# Side-chain edits in a nanobody against a LexA family protein

The target is a LexA family protein from Turicibacter sanguinis, possibly one domain of it. The site consists mainly of β-strands and adjoining loops, where hydrophobic side chains lie among polar and charged groups.

Target sequence: MRTNDEIIDLIIKLKNDKNMSLSELARQTGIAKSALSRYFNKSRQFPLNKANDFAKVLNTTSEYILGFDNTNDSIAKEPTIFNAVSFPQQITVYGKVCAGNGIEAFEDPIDEITNPYHRIKGDMFALQVDGDSMNNVVRSGMYAIIQKQSLVKNGEIAVILIDNEVGMLKRFFQLDNSTVVLKPDSTNSEHKTMIFEGNDINRLKILGRYIGQVSPMENLL

Starting nanobody (VHH) sequence: DVQLVESGGGLVQPGGSLRLSCAASGFTIDDYLMGWFRQAPGKEREFIGTIYIKYDLTWYAVSEKGRFTISRDNSKNTLYLQMNSLRPEDTAVYYCARLEGDWISVSVDYWGQGTLVTVSS

Structure prediction before any mutation:
Amino acid sequence: MRTNDEIIDLIIKLKNDKNMSLSELARQTGIAKSALSRYFNKSRQFPLNKANDFAKVLNTTSEYILGFDNTNDSIAKEPTIFNAVSFPQQITVYGKVCAGNGIEAFEDPIDEITNPYHRIKGDMFALQVDGDSMNNVVRSGMYAIIQKQSLVKNGEIAVILIDNEVGMLKRFFQLDNSTVVLKPDSTNSEHKTMIFEGNDINRLKILGRYIGQVSPMENLL
Amino acid sequence: DVQLVESGGGLVQPGGSLRLSCAASGFTIDDYLMGWFRQAPGKEREFIGTIYIKYDLTWYAVSEKGRFTISRDNSKNTLYLQMNSLRPEDTAVYYCARLEGDWISVSVDYWGQGTLVTVSS
Repeated sequence: MRTNDEIIDLIIKLKNDKNMSLSELARQTGIAKSALSRYFNKSRQFPLNKANDFAKVLNTTSEYILGFDNTNDSIAKEPTIFNAVSFPQQITVYGKVCAGNGIEAFEDPIDEITNPYHRIKGDMFALQVDGDSMNNVVRSGMYAIIQKQSLVKNGEIAVILIDNEVGMLKRFFQLDNSTVVLKPDSTNSEHKTMIFEGNDINRLKILGRYIGQVSPMENLL
Repeated sequence: DVQLVESGGGLVQPGGSLRLSCAASGFTIDDYLMGWFRQAPGKEREFIGTIYIKYDLTWYAVSEKGRFTISRDNSKNTLYLQMNSLRPEDTAVYYCARLEGDWISVSVDYWGQGTLVTVSS
């Protein structure tokens, strides 16, 4: 049987594994957010009679949450409590990203920074912005934080390779099943919208989604 | 309560012009990718063009280039399709749609009910 602290730490882990906010957990369990907050900061004991409500939302069993499960079923074979201490994650900032023969290569390590987006799940990388094609959003010299993924939605900003060349930041639009538009977001009107139709879409590879920016510590801008 | 209501369809002579309207409620059209589609009898629904007002982006299918113009009236939350030089093969039900797109495909969040355009002598 788990202690109260062990139960709370497990619930927090399971919630985070599902990318679920405290507010979303409150909505789905029907428990007031303020009460849930008090359980999570351990100022109130976890209500053992609510274990099944959490189990349903977190795709596990009340037996596992309470520690009656003999190990290993929702996490495979090892019920080892994660002893992870949450540290700020360091991330390398690169000058550019390229690809040849389908292999990504990050070049020009520029800096190491604490990643302010470390709580968001998924692999990330960082690039220093060079140029003004996106200066309504991120200025030259800033560090763009990119969530590594091949899927972006209309209006999001992506790191995109054209013909496996150097990656660039552009606003992405899929207008129909055969048309992609890459749009700058800049005060400089000389940056042009790029249009890819039909088989030309195959020239594109999406490396990730822009999620935010970090200023260089030395204020290179 | 998202709604899209098309109007302005009817019978028109070949070579004529027609302006369709799409009145939107429950959302602001500027914030979404909006589109026009049509479906001729016995055929698949076909893309005409899109507009994303927030990003000043308008795109037309190649076959419709130059004859059709998408526009808007911000004061009425209304999208328009101006159709010129109409031909009998333009006879179809015309649909307004709110779209969502990602790298893989474009999907329709909401369809209007459609308005019939008939082009014949």

All structures and binding outcomes here are computer predictions, not measurements. Residues are numbered sequentially along each chain, not by an antibody scheme. Each nanobody mutant is compared with the reference, the best design so far, initially the starting sequence.

## T50L and D102L

Binder Thr50 in CDR2 grazes target Leu175, while Asp102 in CDR3 lightly contacts the target's Leu151–Lys153 loop, Phe172 and Gln174. Changing both to leucine is predicted to weaken binding greatly. No reliable pose emerges, and the two effects cannot be separated.

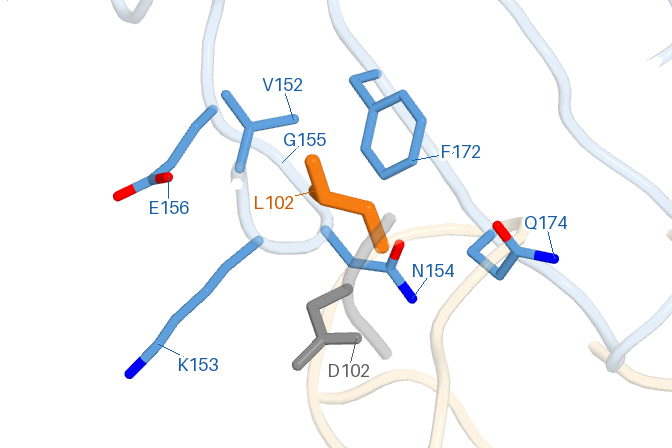
D102L overlaid on the reference pose near target Val152, Lys153 and Gln174, with the old side chain gray, the new orange and target residues blue. Only one of the repeated predictions is pictured each time, with dashes for its possible hydrogen bonds; the text goes by what most predictions agree on, which may be fewer bonds.

## G101W

In CDR3, Gly101 forms a backbone-to-backbone hydrogen bond with target Asn154. The tryptophan mutant ranks lower and cannot be placed with confidence. The close backbone approach may require glycine's small size or flexibility.

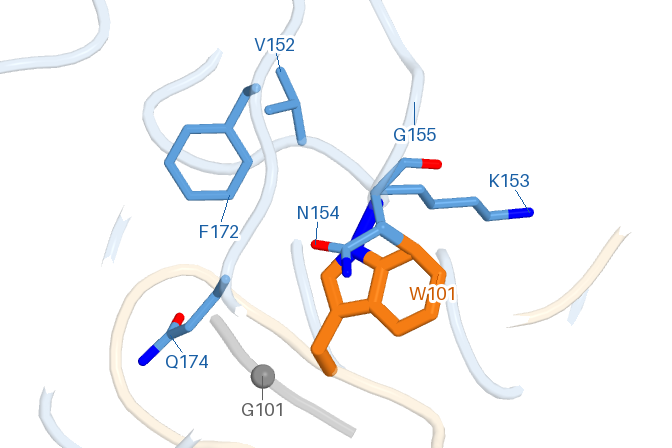
G101W beside target Lys153, Asn154 and Gly155.

## W103L and S105T

Trp103 in CDR3 lies against target Leu151, Phe172, Val180, Ile201, Leu204 and Ile206, and its backbone bonds to that of Val152. Binder Ser105 only brushes target Gln174 and Asn177. Together the edits are computed to be unfavorable. The pose is uncertain, but leucine plausibly underfills this hydrophobic pocket; S105T may also contribute.

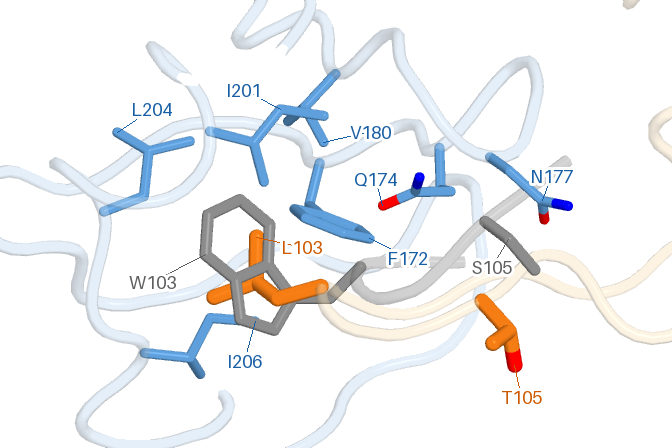
W103L and S105T with target Phe172, Asn177, Val180 and Ile206.

## Y52V and L57M

Tyr52 and Leu57 of CDR2 both rest on target Phe173. This pair of edits is predicted to destabilize the complex severely, leaving no dependable pose. A short valine and a flexible methionine may enclose the ring poorly, although either could dominate the loss.

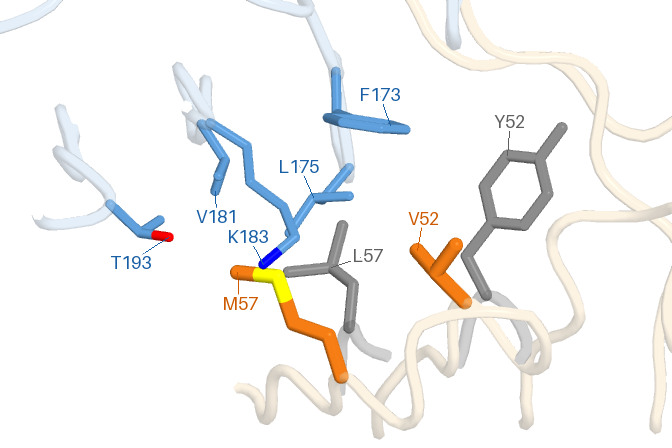
Y52V and L57M overlaid on the reference pose near target Phe173, Leu175 and Val181.

## Y55Q

Tyr55, also in CDR2, contacts target Gly155, Arg171 and Phe173. With glutamine here, the mutant ranks far lower. Its placement is unresolved, but the result suggests that the target's arginine and phenylalanine need a broad aromatic face to lie against.

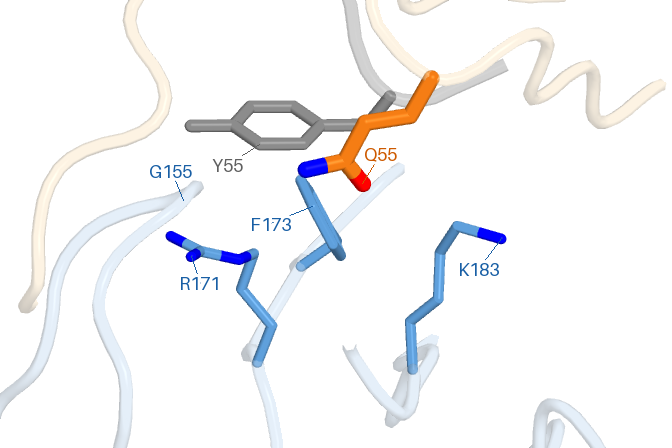
Y55Q overlaid on the reference pose beside target Gly155, Arg171 and Phe173.

## L57D and G101W

Binder Leu57 covers target Phe173, and binder Gly101 bonds to the backbone of target Asn154. Replacing both is computed to be highly unfavorable, and no convincing pose results. Because G101W alone costs less, aspartate probably adds a penalty by bringing charge against a nonpolar ring.

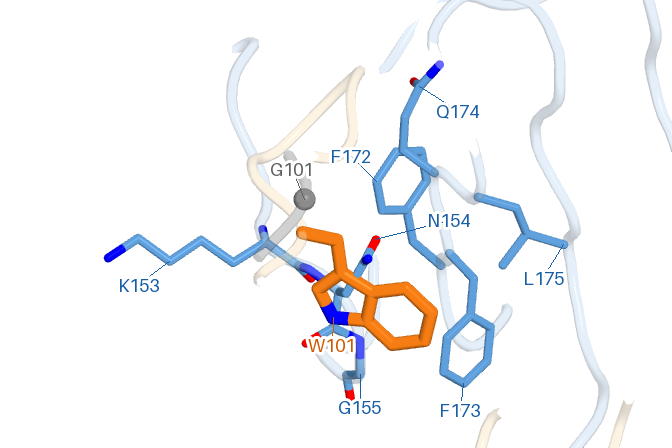
G101W overlaid on the reference pose near target Asn154, Phe172 and Phe173.

## D102F

Asp102 in CDR3 makes only glancing contact with target Leu151, Val152, Lys153, Phe172 and Gln174. Phenylalanine is predicted to strengthen binding, and this mutant becomes the reference.

The ring packs against target Leu151 and Lys153, whose hydrocarbon portions probably suit it better than a carboxylate. Binder Ile104 leaves Leu151, but its backbone gains a hydrogen bond to target Gln174. Further bonds join binder Thr50 to the target's Leu175 backbone, and the binder's Tyr55 backbone to target Lys183.

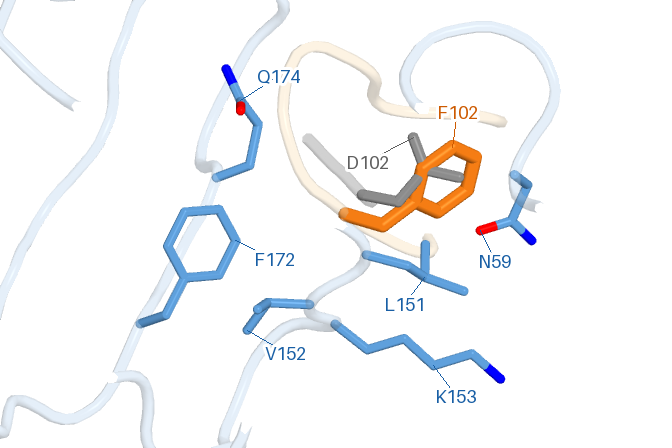
D102F near target Leu151 and Lys153, with the old binder overlaid on the new pose.

## W103V

Binder Trp103 still occupies the pocket of target Phe172, Val180, Ile201, Leu204 and Ile206, keeping its backbone bond to Val152. The valine mutant is predicted to bind much more weakly. It has no trustworthy pose, but, as with leucine, a smaller side chain presumably cannot span the pocket.

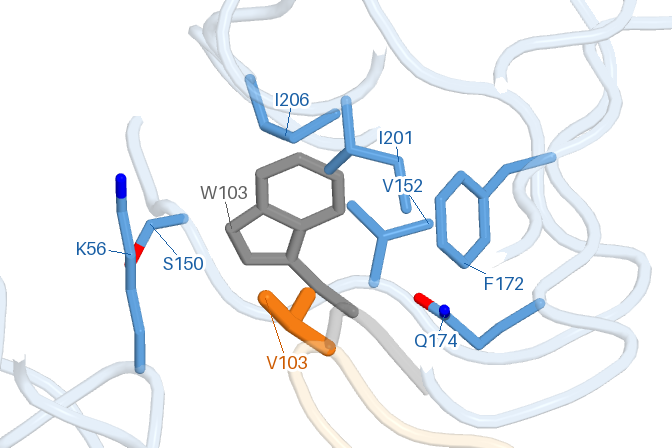
W103V overlaid on the reference pose among target Val152, Phe172, Ile201 and Ile206.

## V106N

Val106 in CDR3 sits against target Gln174 and Asp176, and its backbone bonds to Asn177. Asparagine is predicted to destabilize the complex markedly.

It retains the Asp176 contact and bonds to the target's Leu175 backbone. Binder Leu33, Tyr55 and Glu100 gain contacts, but Thr50, Trp59 and Gly101 each lose a hydrogen bond. Asparagine may compete with Thr50 for Leu175 while fitting less snugly than branched valine.

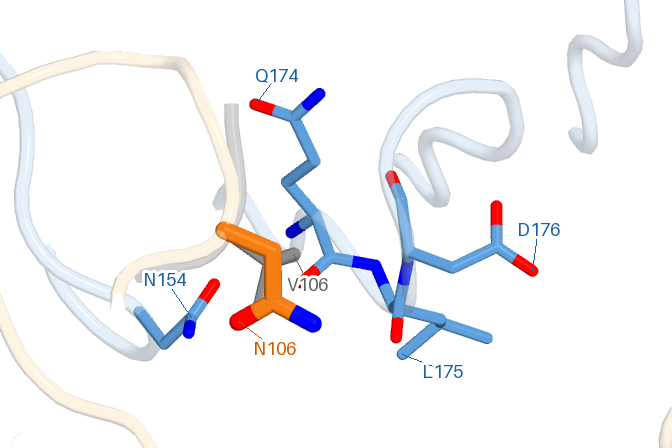
V106N near target Gln174, Leu175 and Asp176, with the old binder overlaid on the new pose.

## L57I and V106T

Binder Leu57 touches target Phe173, while binder Val106 meets target Gln174, Asp176 and Asn177. The double mutant ranks about level with the reference, which is retained.

Ile57 additionally reaches target Leu175 and Lys183. Thr106, shaped like valine, keeps its contacts and adds a hydrogen bond to Asn177. The loss of bonds from binder Thr50 and Trp59 may offset these gains.

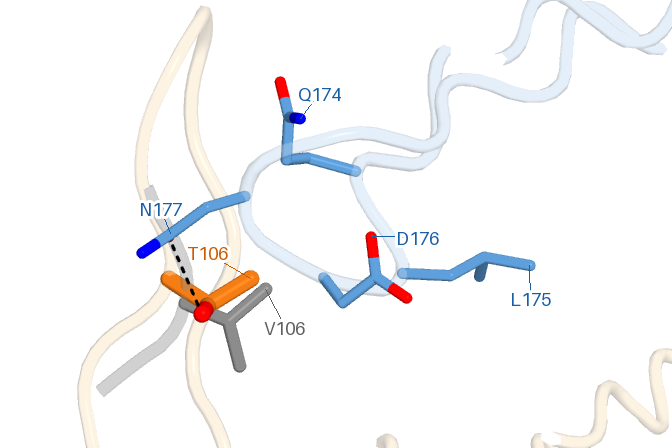
V106T beside target Gln174, Asp176 and Asn177.

## Y55W and W59H

In CDR2, Tyr55 lies against target Gly155, Arg171 and Phe173, with a backbone bond to Lys183. Binder Trp59 contacts target Leu175, Thr179, Ile195 and Glu197, and hydrogen-bonds to Asp176 and Thr179. The mutant is predicted to bind more tightly, so both edits enter the reference.

Trp55 keeps tyrosine's packing partners and trades the Lys183 bond for packing. His59 preserves both hydrogen bonds but gives up Ile195, and binder Leu57 gains target Leu175, Val181 and Lys183. Redistributing aromatic bulk may seat CDR2 better, though neither edit can be credited alone.

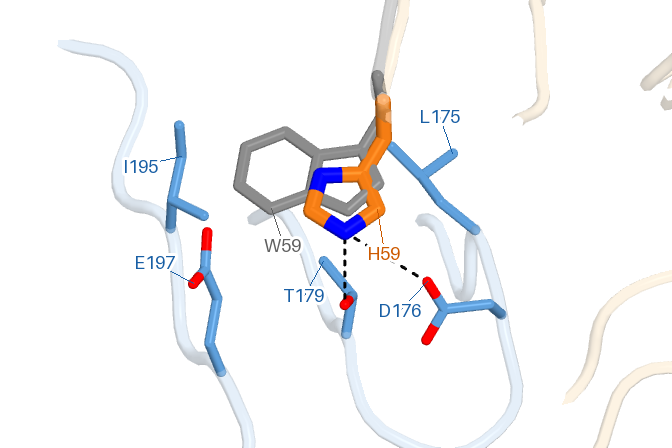
W59H with target Leu175, Asp176, Thr179 and Glu197.

## L57T and S105T

Binder Leu57 now nestles among target Phe173, Leu175, Val181 and Lys183, whereas binder Ser105 skims target Gln174 and Asn177. Threonine at both positions is computed to be strongly unfavorable. No reliable pose is available, but a small polar residue at 57 seems ill suited to this largely hydrophobic patch. The share due to S105T is unknown.

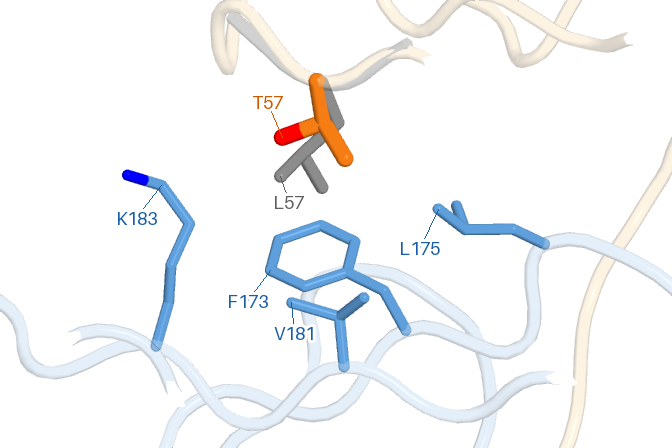
L57T overlaid on the reference pose among target Phe173, Leu175, Val181 and Lys183.

## T50N and I104L

Thr50 in CDR2 hydrogen-bonds to the target's Leu175 backbone, and the backbone of Ile104 in CDR3 bonds to target Gln174. These edits are predicted to stabilize the complex, and both are carried forward.

The two bonds persist as the pose shifts, while the binder's framework Phe47 leaves target Asp176 and its Leu57 leaves target Leu175. The contacts do not explain the gain.

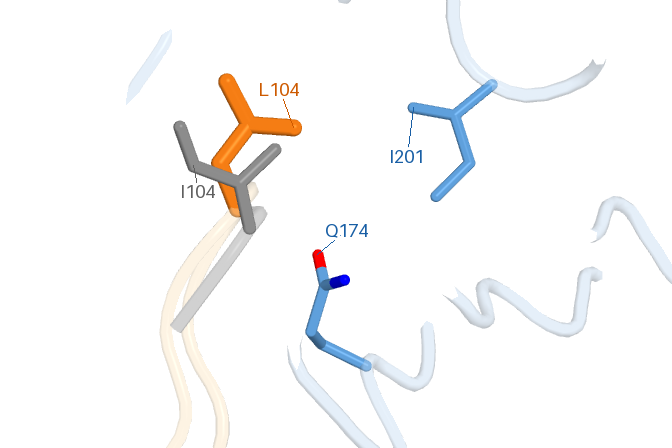
I104L near target Gln174 and Ile201, with the old binder overlaid on the new pose.

## W55L and S105T

Binder Trp55 presses against target Arg171, Phe173 and Lys183, bonding to the last through its backbone. Binder Ser105 remains at the fringe of target Gln174 and Asn177. The mutant ranks far lower.

In a shifted pose, Leu55 exchanges Arg171 for target Val181, and Thr105 stays peripheral. Binder Leu104 reaches target Ile201, but binder Leu57 and His59 lose packing. Losing the aromatic ring is the likelier cause, consistent with Y55Q, although S105T is not tested alone.

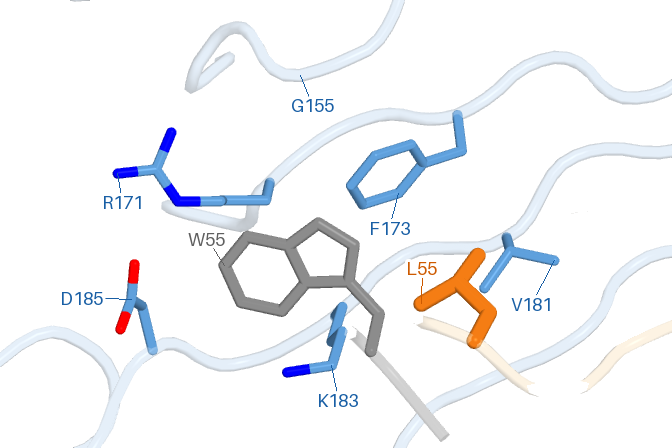
W55L with target Arg171, Phe173, Val181 and Lys183.

## S107M

Ser107 in CDR3 scarcely reaches target Ser37. Methionine is computed to be roughly neutral and is not kept. It contacts target Lys15 and Phe40, while binder Val106 gains target Leu175. The added packing may only repay the cost of ordering a flexible side chain.

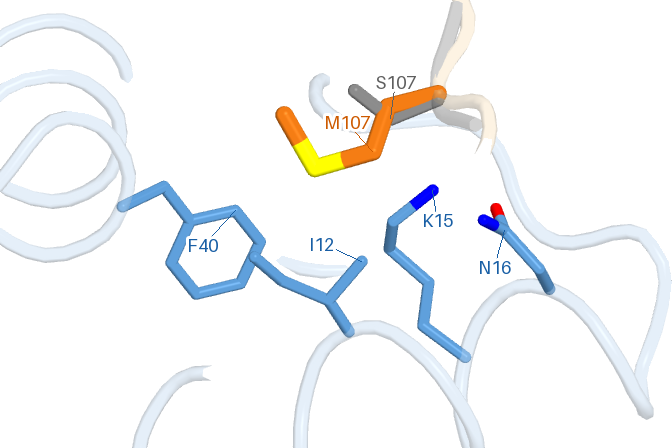
S107M near target Lys15 and Phe40, with the old binder overlaid on the new pose.

## T50N, Y55W, W59H, D102F and I104L together

The best design carries these five edits and ranks far higher than the start, with a confidently predicted interface.

Final sequence: DVQLVESGGGLVQPGGSLRLSCAASGFTIDDYLMGWFRQAPGKEREFIGNIYIKWDLTHYAVSEKGRFTISRDNSKNTLYLQMNSLRPEDTAVYYCARLEGFWLSVSVDYWGQGTLVTVSS

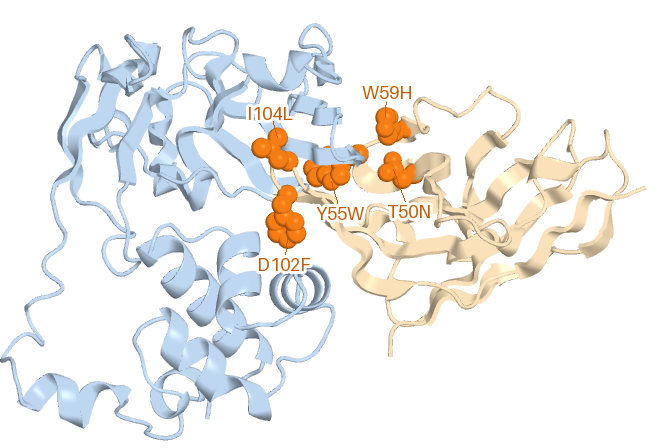
The final complex, with the target pale blue, the binder pale orange and side chains that differ from the start as orange spheres.

## What the target wants from a binder

The predictions favor two hydrophobic contact regions edged by hydrogen bonds. In CDR3, Trp103 fills the pocket around target Phe172 and Ile206, while Phe102 covers target Leu151 and Lys153. Glycine suits binder position 101, and a compact branched residue such as valine suits 106.

In CDR2, they favor aromatics at 52 and 55 and leucine or isoleucine at 57, all gathered around target Phe173. Hydrogen-bonding side chains at 50 and 59, here asparagine and histidine, engage the target's Leu175 backbone and Asp176.

They argue against bulk at 101, a small residue at 103, a nonaromatic one at 55, asparagine at 106 and probably polar residues at 57. Extra peripheral contacts, as at 107, need not improve predicted binding.